Exposed strand edges flanked by nonpolar side chains set a binder two tasks: it must supply backbone hydrogen bonds and cover a greasy surface. The site here belongs to an ABC transporter ATP-binding protein from Actinomycetes, and the sequence may represent a single domain.

Target: MRDIDGDELMSRLSIVFQDVYLFEGTIEDNVRLGRPDATKEEVRRAATAARLDEVVARLPQGWDTEVGEGGAALSGGERQRVSIARALLKDAPVLLLDEATSALDPESEQAVQEGLDRLMRGRTVVMVAHRLHTVRDADTIAFLEDGRIVESGTHQELLERDGKYAAFWKIATHQPA

Starting minibinder, 63 residues: PRRRRIAVLIPEEEFYELLRSFFEGDEEDREKVEEFLRRVRKELFPDDDDDDDDVVIHLEYPQ

This is the structural model for those sequences.
């Protein structure tokens, strides 16, 4: 039986974050991080599925454009398309998404959403929520401990129960004033 | 046709252990995580046969 540490776990996830870091190299090099042994055609197919080809078309050096520190600056939406292309190329069975997409211009938002829709097909998708209203506005809340549901219900029901969820909510919403 | 949204509050460490179990091997381990999520949904809605729900997991958990 092989032990799996955090680095090996991360190798089995396709992850899409808002805050995408690009290392020094070409756009093609940055996409290939998803699967280093991919052919050029596979890389470009994944990138086209993420609509990264539209970004490349605006750049004088195309796919060979240097990015990252000291290279061409990409917008947040353009960097996120690189992240989606990496995830499409990696083709891992679980997709971990970050809730936040609010920093994108309207044109980039549509292209990013289309890429995400393509990426989500046929995979287990887990979205990490960072905003309390996303939890509050859910139809049902399940509070888990040790792999078990210890409380469940609506936000209002759980507050009235004054149990573990209510304690969590009071801490999470502790006002500064 | 708005899907029901289920929010799952889980400690970060327990979530990563769930993911580790999902990835500890092959697609069979993935089925274990999907079965876990299905059991959670069935416990919340025992009489509901419709499983077209969005699952939202919130990881920020005060100590």

The binder's first strand pairs with target Asp139 to Leu144, its second pairs with target Met127 and Ala129, and two helices add side-chain contacts. All structures and changes in binding here are computed, not measured. Each design carries swaps in the binder and is compared with the parent, the best design so far.

## Design 1

With Glu31Arg and Val55Phe, the design is expected to be a stronger binder and becomes the parent. On the second strand, Val55 only grazes target Met127, whereas Phe55 lies against target Thr124 and Val126 and forms backbone hydrogen bonds with target Val125 and Met127 as the binder shifts. Neither residue at helix position 31 makes a lasting contact, so better strand packing is the likelier explanation.

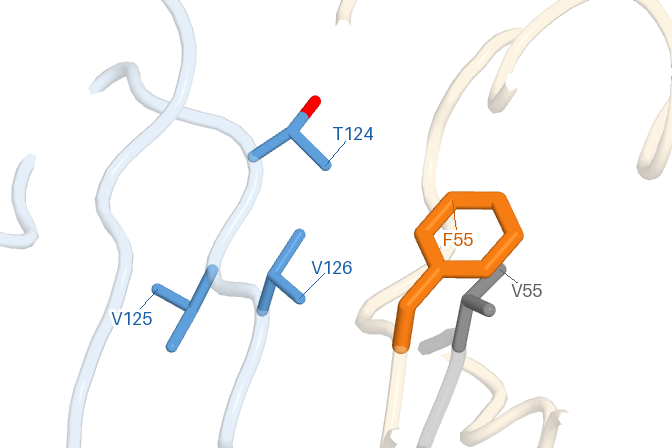
Val55Phe, with the old side chain gray, the new one orange, and target Thr124, Val125 and Val126 blue. The close-ups each come from a single predicted structure, whose polar contacts are dashed; the text counts only contacts that most of the models share.

## Design 2

Ala7Glu and Glu24Asp are expected to make a much weaker binder. Ala7, in the paired first strand, faces target Val135 and Ile141, while Glu24 has no stable contact. The variant cannot be placed reliably on the target, plausibly because a carboxylate is costly to bury in that nonpolar space.

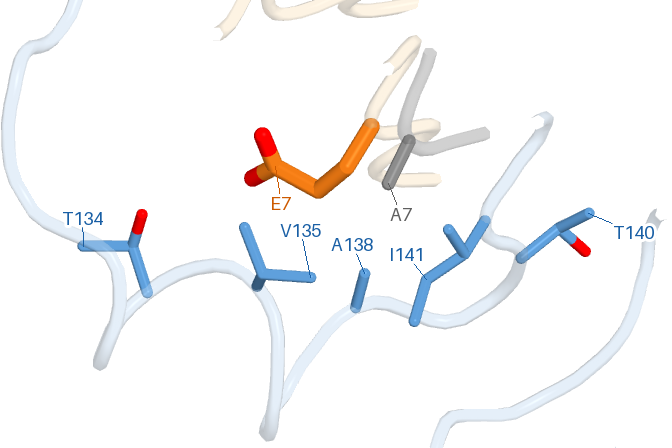
Ala7Glu beside target Val135, Ala138 and Ile141.

## Design 3

Phe22Leu with His58Met is expected to give a stronger binder, and both swaps carry forward. Helix position 22 keeps its contact with target Leu96. On the second strand, Met58 retains target Ala129, Leu132 and Val135 and trades target Phe168 for His130 and Arg131. Flexible, nonpolar methionine may fit this patch better than histidine, though either swap could contribute.

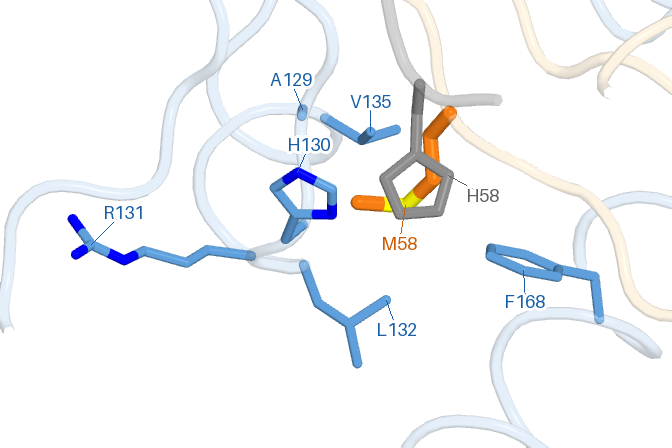
His58Met among target Ala129, His130, Leu132 and Val135.

## Design 4

A much weaker binder is expected from Leu9Gln and Tyr61Phe. The parent's Leu9 reaches from the first strand to target Val135, Phe143, Tyr165 and Phe168, and its loop residue Tyr61 also meets target Phe168. No dependable complex emerges for the variant; a polar amide in this largely aromatic pocket is a likely cause.

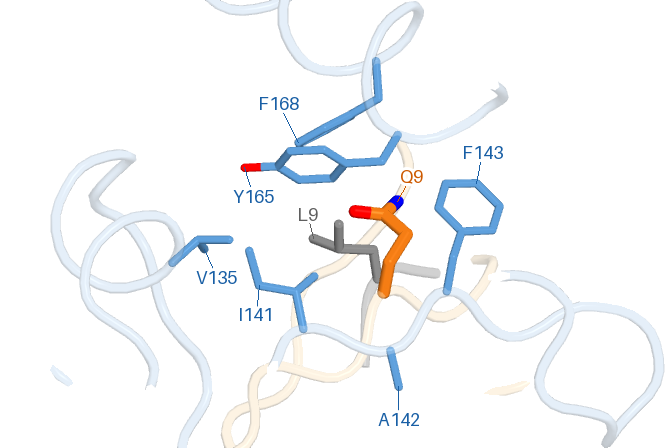
Leu9Gln with target Val135, Phe143, Tyr165 and Phe168.

## Design 5

The design carrying Ile6Ala and Leu9Ile is expected to be a weaker binder. Ile9 keeps leucine's pocket contacts and backbone bonds, while Ala6, on the same strand, loses most of isoleucine's contact with target Thr140. The cost could lie in reduced bulk at position 6 or altered branching at position 9.

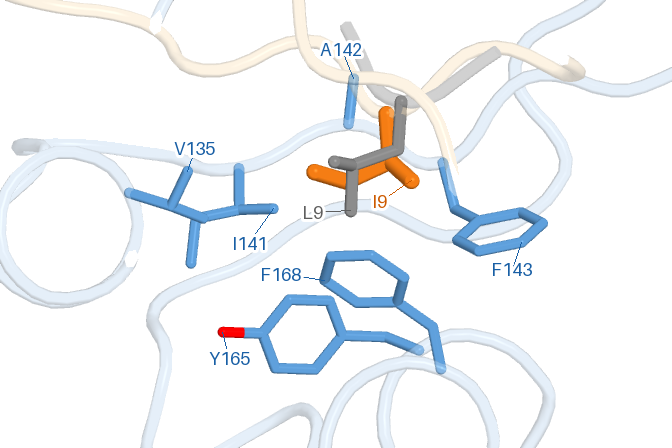
Leu9Ile facing target Val135, Phe143, Tyr165 and Phe168.

## Design 6

Arg30Gln and Glu60Tyr yield what is expected to be a stronger binder, the new parent. Glu60, on the second strand, contacts target Phe143 and Leu144; Tyr60 instead covers target Ala129, His130, Leu132, Val135 and Phe168, a mostly nonpolar patch suited to a ring. On the second helix, Gln30 replaces a glancing contact with target Leu13 by a hydrogen bond to the backbone of target Arg12. The binder also repositions, so the credit cannot be divided.

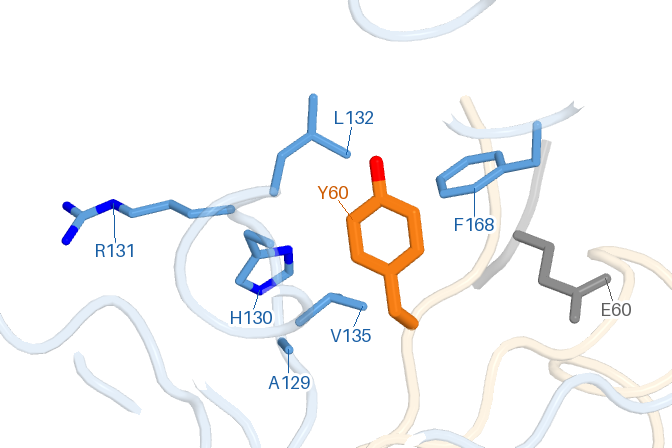
Glu60Tyr near target His130, Leu132, Val135 and Phe168, with the old binder overlaid on the new pose.

## Design 7

After Phe23Ile and Val56Ile, binding is expected to stay about the same, and the parent is kept. Phe23, on the first helix, covers target Met10, Leu13, Ile15 and Leu96. Ile23 reaches only target Leu13 and Ile15, but binder Leu19 picks up target Leu96, perhaps compensating. Strand position 56 rests on target Val125 either way.

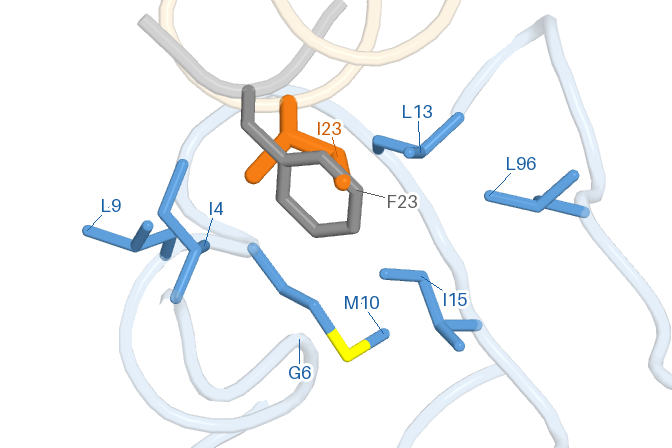
Phe23Ile among target Met10, Leu13, Ile15 and Leu96.

## Design 8

Glu14Val plus Phe36Tyr is expected to make a weaker binder. Glu14, on the first helix, hydrogen-bonds to the backbone of target Asp146 and Gly147 despite the nearby negative charge, and valine loses that contact. On the second helix, Tyr36 only skims target Leu144, where Phe36 sits firmly. Either loss could matter.

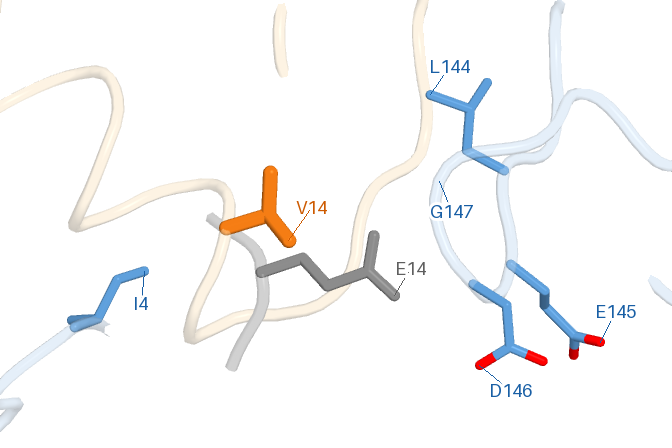
Glu14Val near target Asp146 and Gly147.

## Design 9

With Arg3Lys and Leu9Tyr, a weaker binder is expected. Tyr9 preserves the strand pairing but exchanges target Phe168 for Val135 and Ile141, and loop position 3 moves from target Met120 to the backbone of target Arg123. The binder shifts and its Phe23 loses target Met10 and Leu13, suggesting that the larger ring fits at the expense of packing elsewhere.

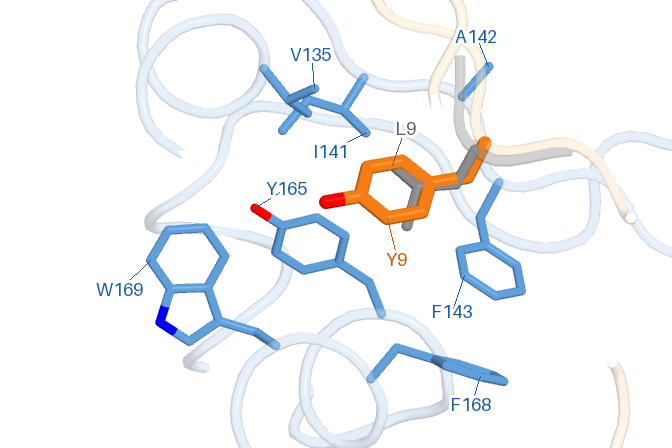
Leu9Tyr among target Val135, Ile141, Phe143 and Tyr165.

## Design 10

The combination of Ile6Asn and Phe23Ala is expected to produce a far weaker binder. Ala23 gives up phenylalanine's whole hydrophobic patch and, in a shifted pose, makes only a backbone hydrogen bond to target Arg12. That loss is a plausible cause. Position 6 has little target contact before or after, though asparagine may also destabilize the strand.

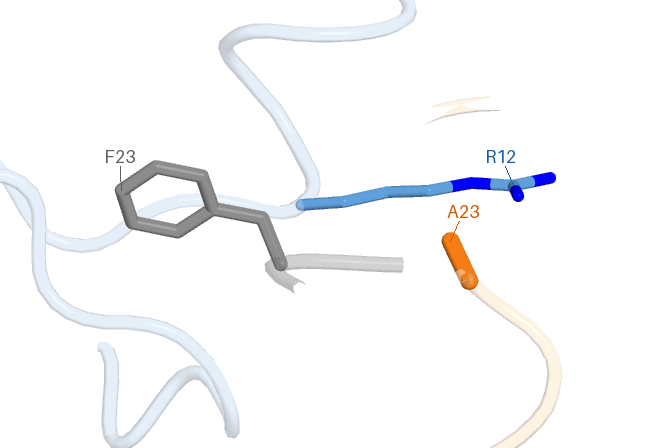
Phe23Ala near target Arg12, with the old binder overlaid on the new pose.

## Design 11

Phe23Ile and Met58Tyr are expected to leave binding essentially unchanged, and neither is kept. Ile23 now meets target Leu9 and Leu96, while Tyr58 retains target Met127 and Thr134 and exchanges target Ala138 for Ala129. Both positions appear to accept more than one bulky side chain.

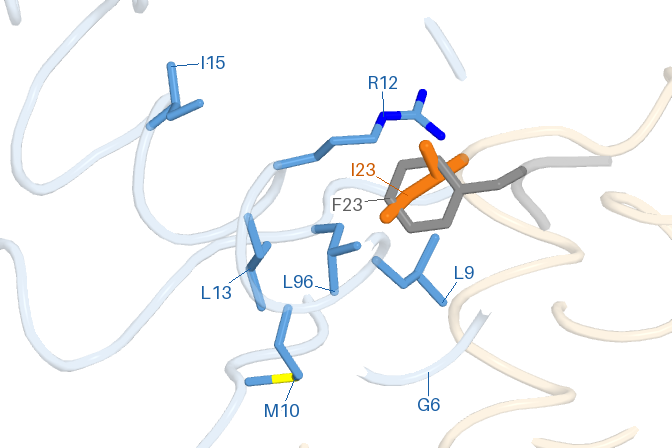
Phe23Ile with target Leu9, Met10, Leu13 and Leu96.

## Design 12

A design with Ile6Ser and Leu22Tyr is expected to be a much weaker binder. Leu22 lies on target Leu13, whereas Tyr22 turns to target Val94 and bonds to its backbone. The binder moves, and its Phe23 loses target Met10 and Ile15, which may outweigh the new bond. Ser6 stays marginal to the interface but could weaken the strand.

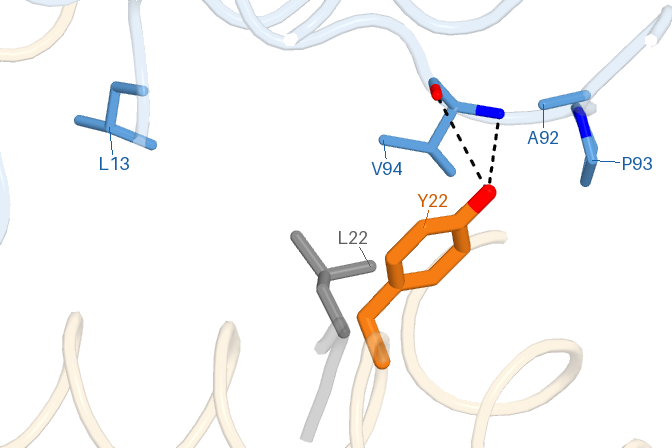
Leu22Tyr beside target Leu13, Pro93 and Val94.

## Design 13

Arg5His with Phe23Met is expected to bind about as well as the parent, which stays. Position 5 keeps its bonds to target Asp139 and Thr140, made through its backbone and so available to histidine too. Met23 contacts target Leu9, Arg12, Leu13 and Leu96, apparently covering enough surface to stand in for the ring.

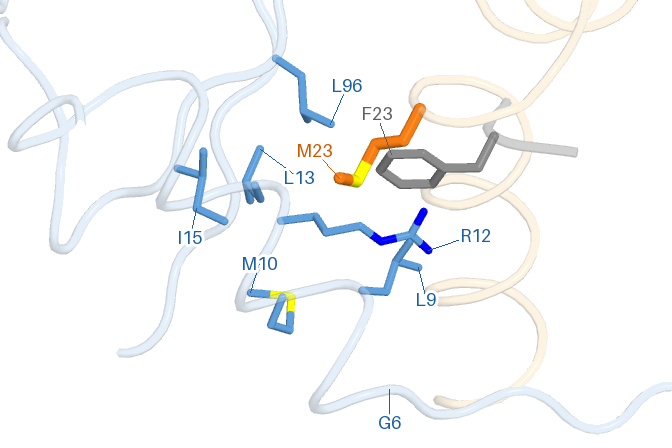
Phe23Met among target Leu9, Arg12, Leu13 and Leu96.

## Design 14

Glu24Pro and Asp53Glu are expected to give a far weaker binder. Loop residue Asp53 touches target Arg121 and bonds to the backbone of target Gly122; Glu53 holds neither, and the pose changes. Position 24 has no persistent target contact in either form, but proline lacks an amide hydrogen and may distort the first helix next to Phe23.

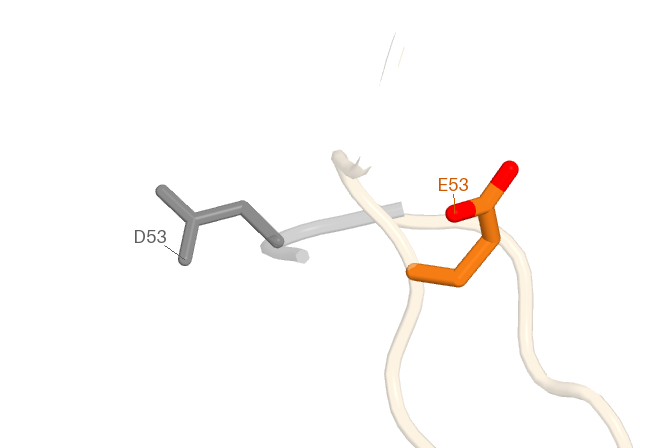
Asp53Glu, with the old binder overlaid on the new pose and no target residue close enough to draw.

## Design 15

No real change in binding is expected from Arg31Glu and Phe55Tyr, so the parent stands. Glu31 still touches target Arg12 and removes a pairing of like charges, with no evident benefit. Position 55 only brushes target Val125 in this parent, and tyrosine does likewise.

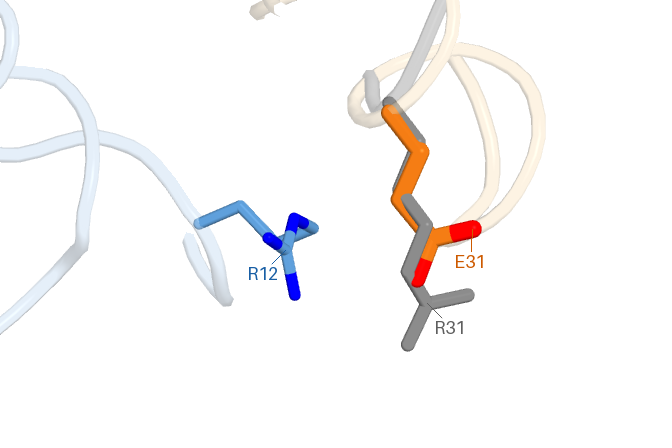
Arg31Glu beside target Arg12.

## Design 16

With Glu14Gln and Glu34Arg, the design is expected to be a comparable binder and is not carried forward. Gln14 loses the hydrogen bonds to target Asp146 and Gly147. On the second helix, position 34 trades a salt bridge with target Arg12 for a hydrogen bond to target Thr124. The changes may offset each other, or these polar contacts may count for little.

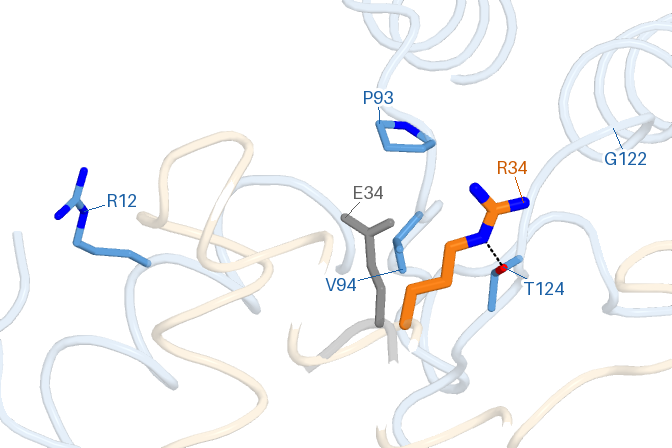
Glu34Arg near target Arg12, Val94 and Thr124.

## Design 17

Val8Glu and Arg31Lys are expected to make a much weaker binder. Val8 sits against target Leu144 from the first strand, and Arg31 lies beside target Arg12. The variant's placement is too uncertain to read contacts from. Since lysine preserves the charge at position 31, the new carboxylate beside a leucine is the more probable problem.

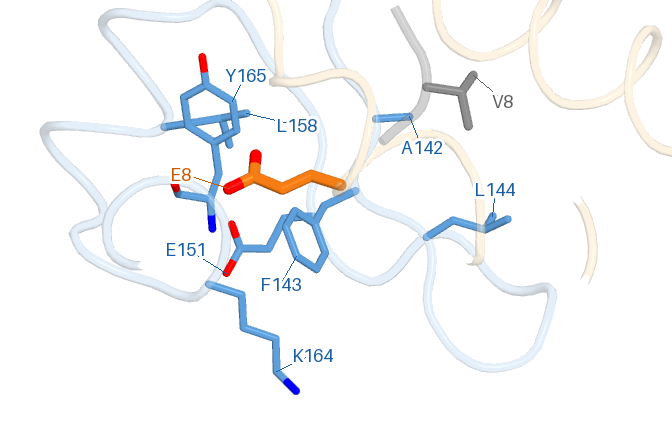
Val8Glu near target Ala142, Phe143 and Leu144, with the variant overlaid on the parent's pose.

## Design 18

From Ala7Ile and Leu9Gln, a far weaker binder is expected. Both positions keep their backbone pairing, and Ile7 adds contacts with target Ala138 and Ile141. Gln9 keeps target Phe143 but loses target Tyr165 and Phe168. This echoes design 4 and suggests that the pocket disfavors an amide, although crowding at position 7 remains possible.

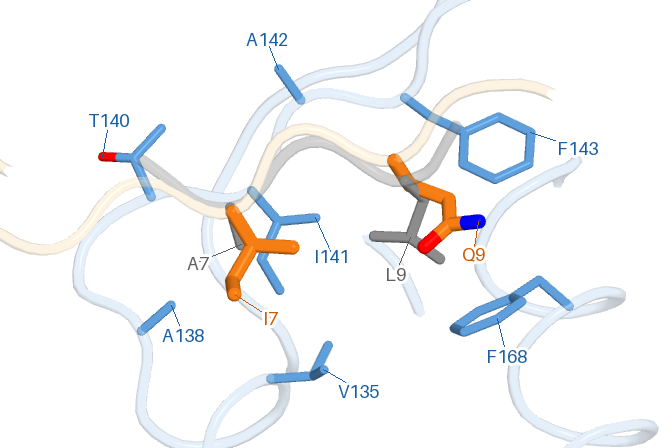
Ala7Ile and Leu9Gln with target Val135, Ile141, Phe143 and Phe168.

## What the predictions favor

The best overall is design 6, expected to be a much stronger binder than the start. It carries Phe22Leu, Arg30Gln, Glu31Arg, Val55Phe, His58Met and Glu60Tyr, and its interface is modelled with confidence.

Final sequence: PRRRRIAVLIPEEEFYELLRSLFEGDEEDQRKVEEFLRRVRKELFPDDDDDDDDFVIMLYYPQ

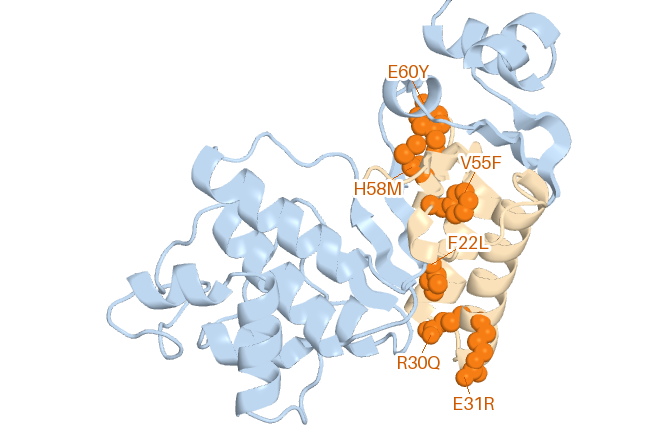
The final complex, with the target pale blue, the binder pale orange and side chains that differ from the start as orange spheres.

The predictions favor a binder that pairs with both target strands. Binder positions 5, 7 and 9 bond along target Asp139 to Leu144, and positions 57 and 59 along target Val125 to Ala129. Because the swaps come in pairs, preferences for individual side chains are inferences.

On the first strand, the favored pattern is isoleucine at 6, small alanine at 7, valine at 8 against target Leu144, and leucine at 9 in the aromatic pocket. The second strand does well with an aromatic residue at 55, methionine or tyrosine at 58, and tyrosine at 60 over target Leu132, Val135 and Phe168. On the first helix, leucine suits 22, and 23 calls for a sizeable nonpolar side chain such as phenylalanine, isoleucine or methionine. On the second, Gln30 reaches the backbone of target Arg12 and Phe36 covers target Leu144, while charge at 31 and 34 seems to matter little.

The predictions disfavor carboxylates at 7 or 8, glutamine at 9 and, less sharply, isoleucine or tyrosine there. They also argue against small or polar residues at 6, tyrosine at 22, alanine at 23 and proline at 24.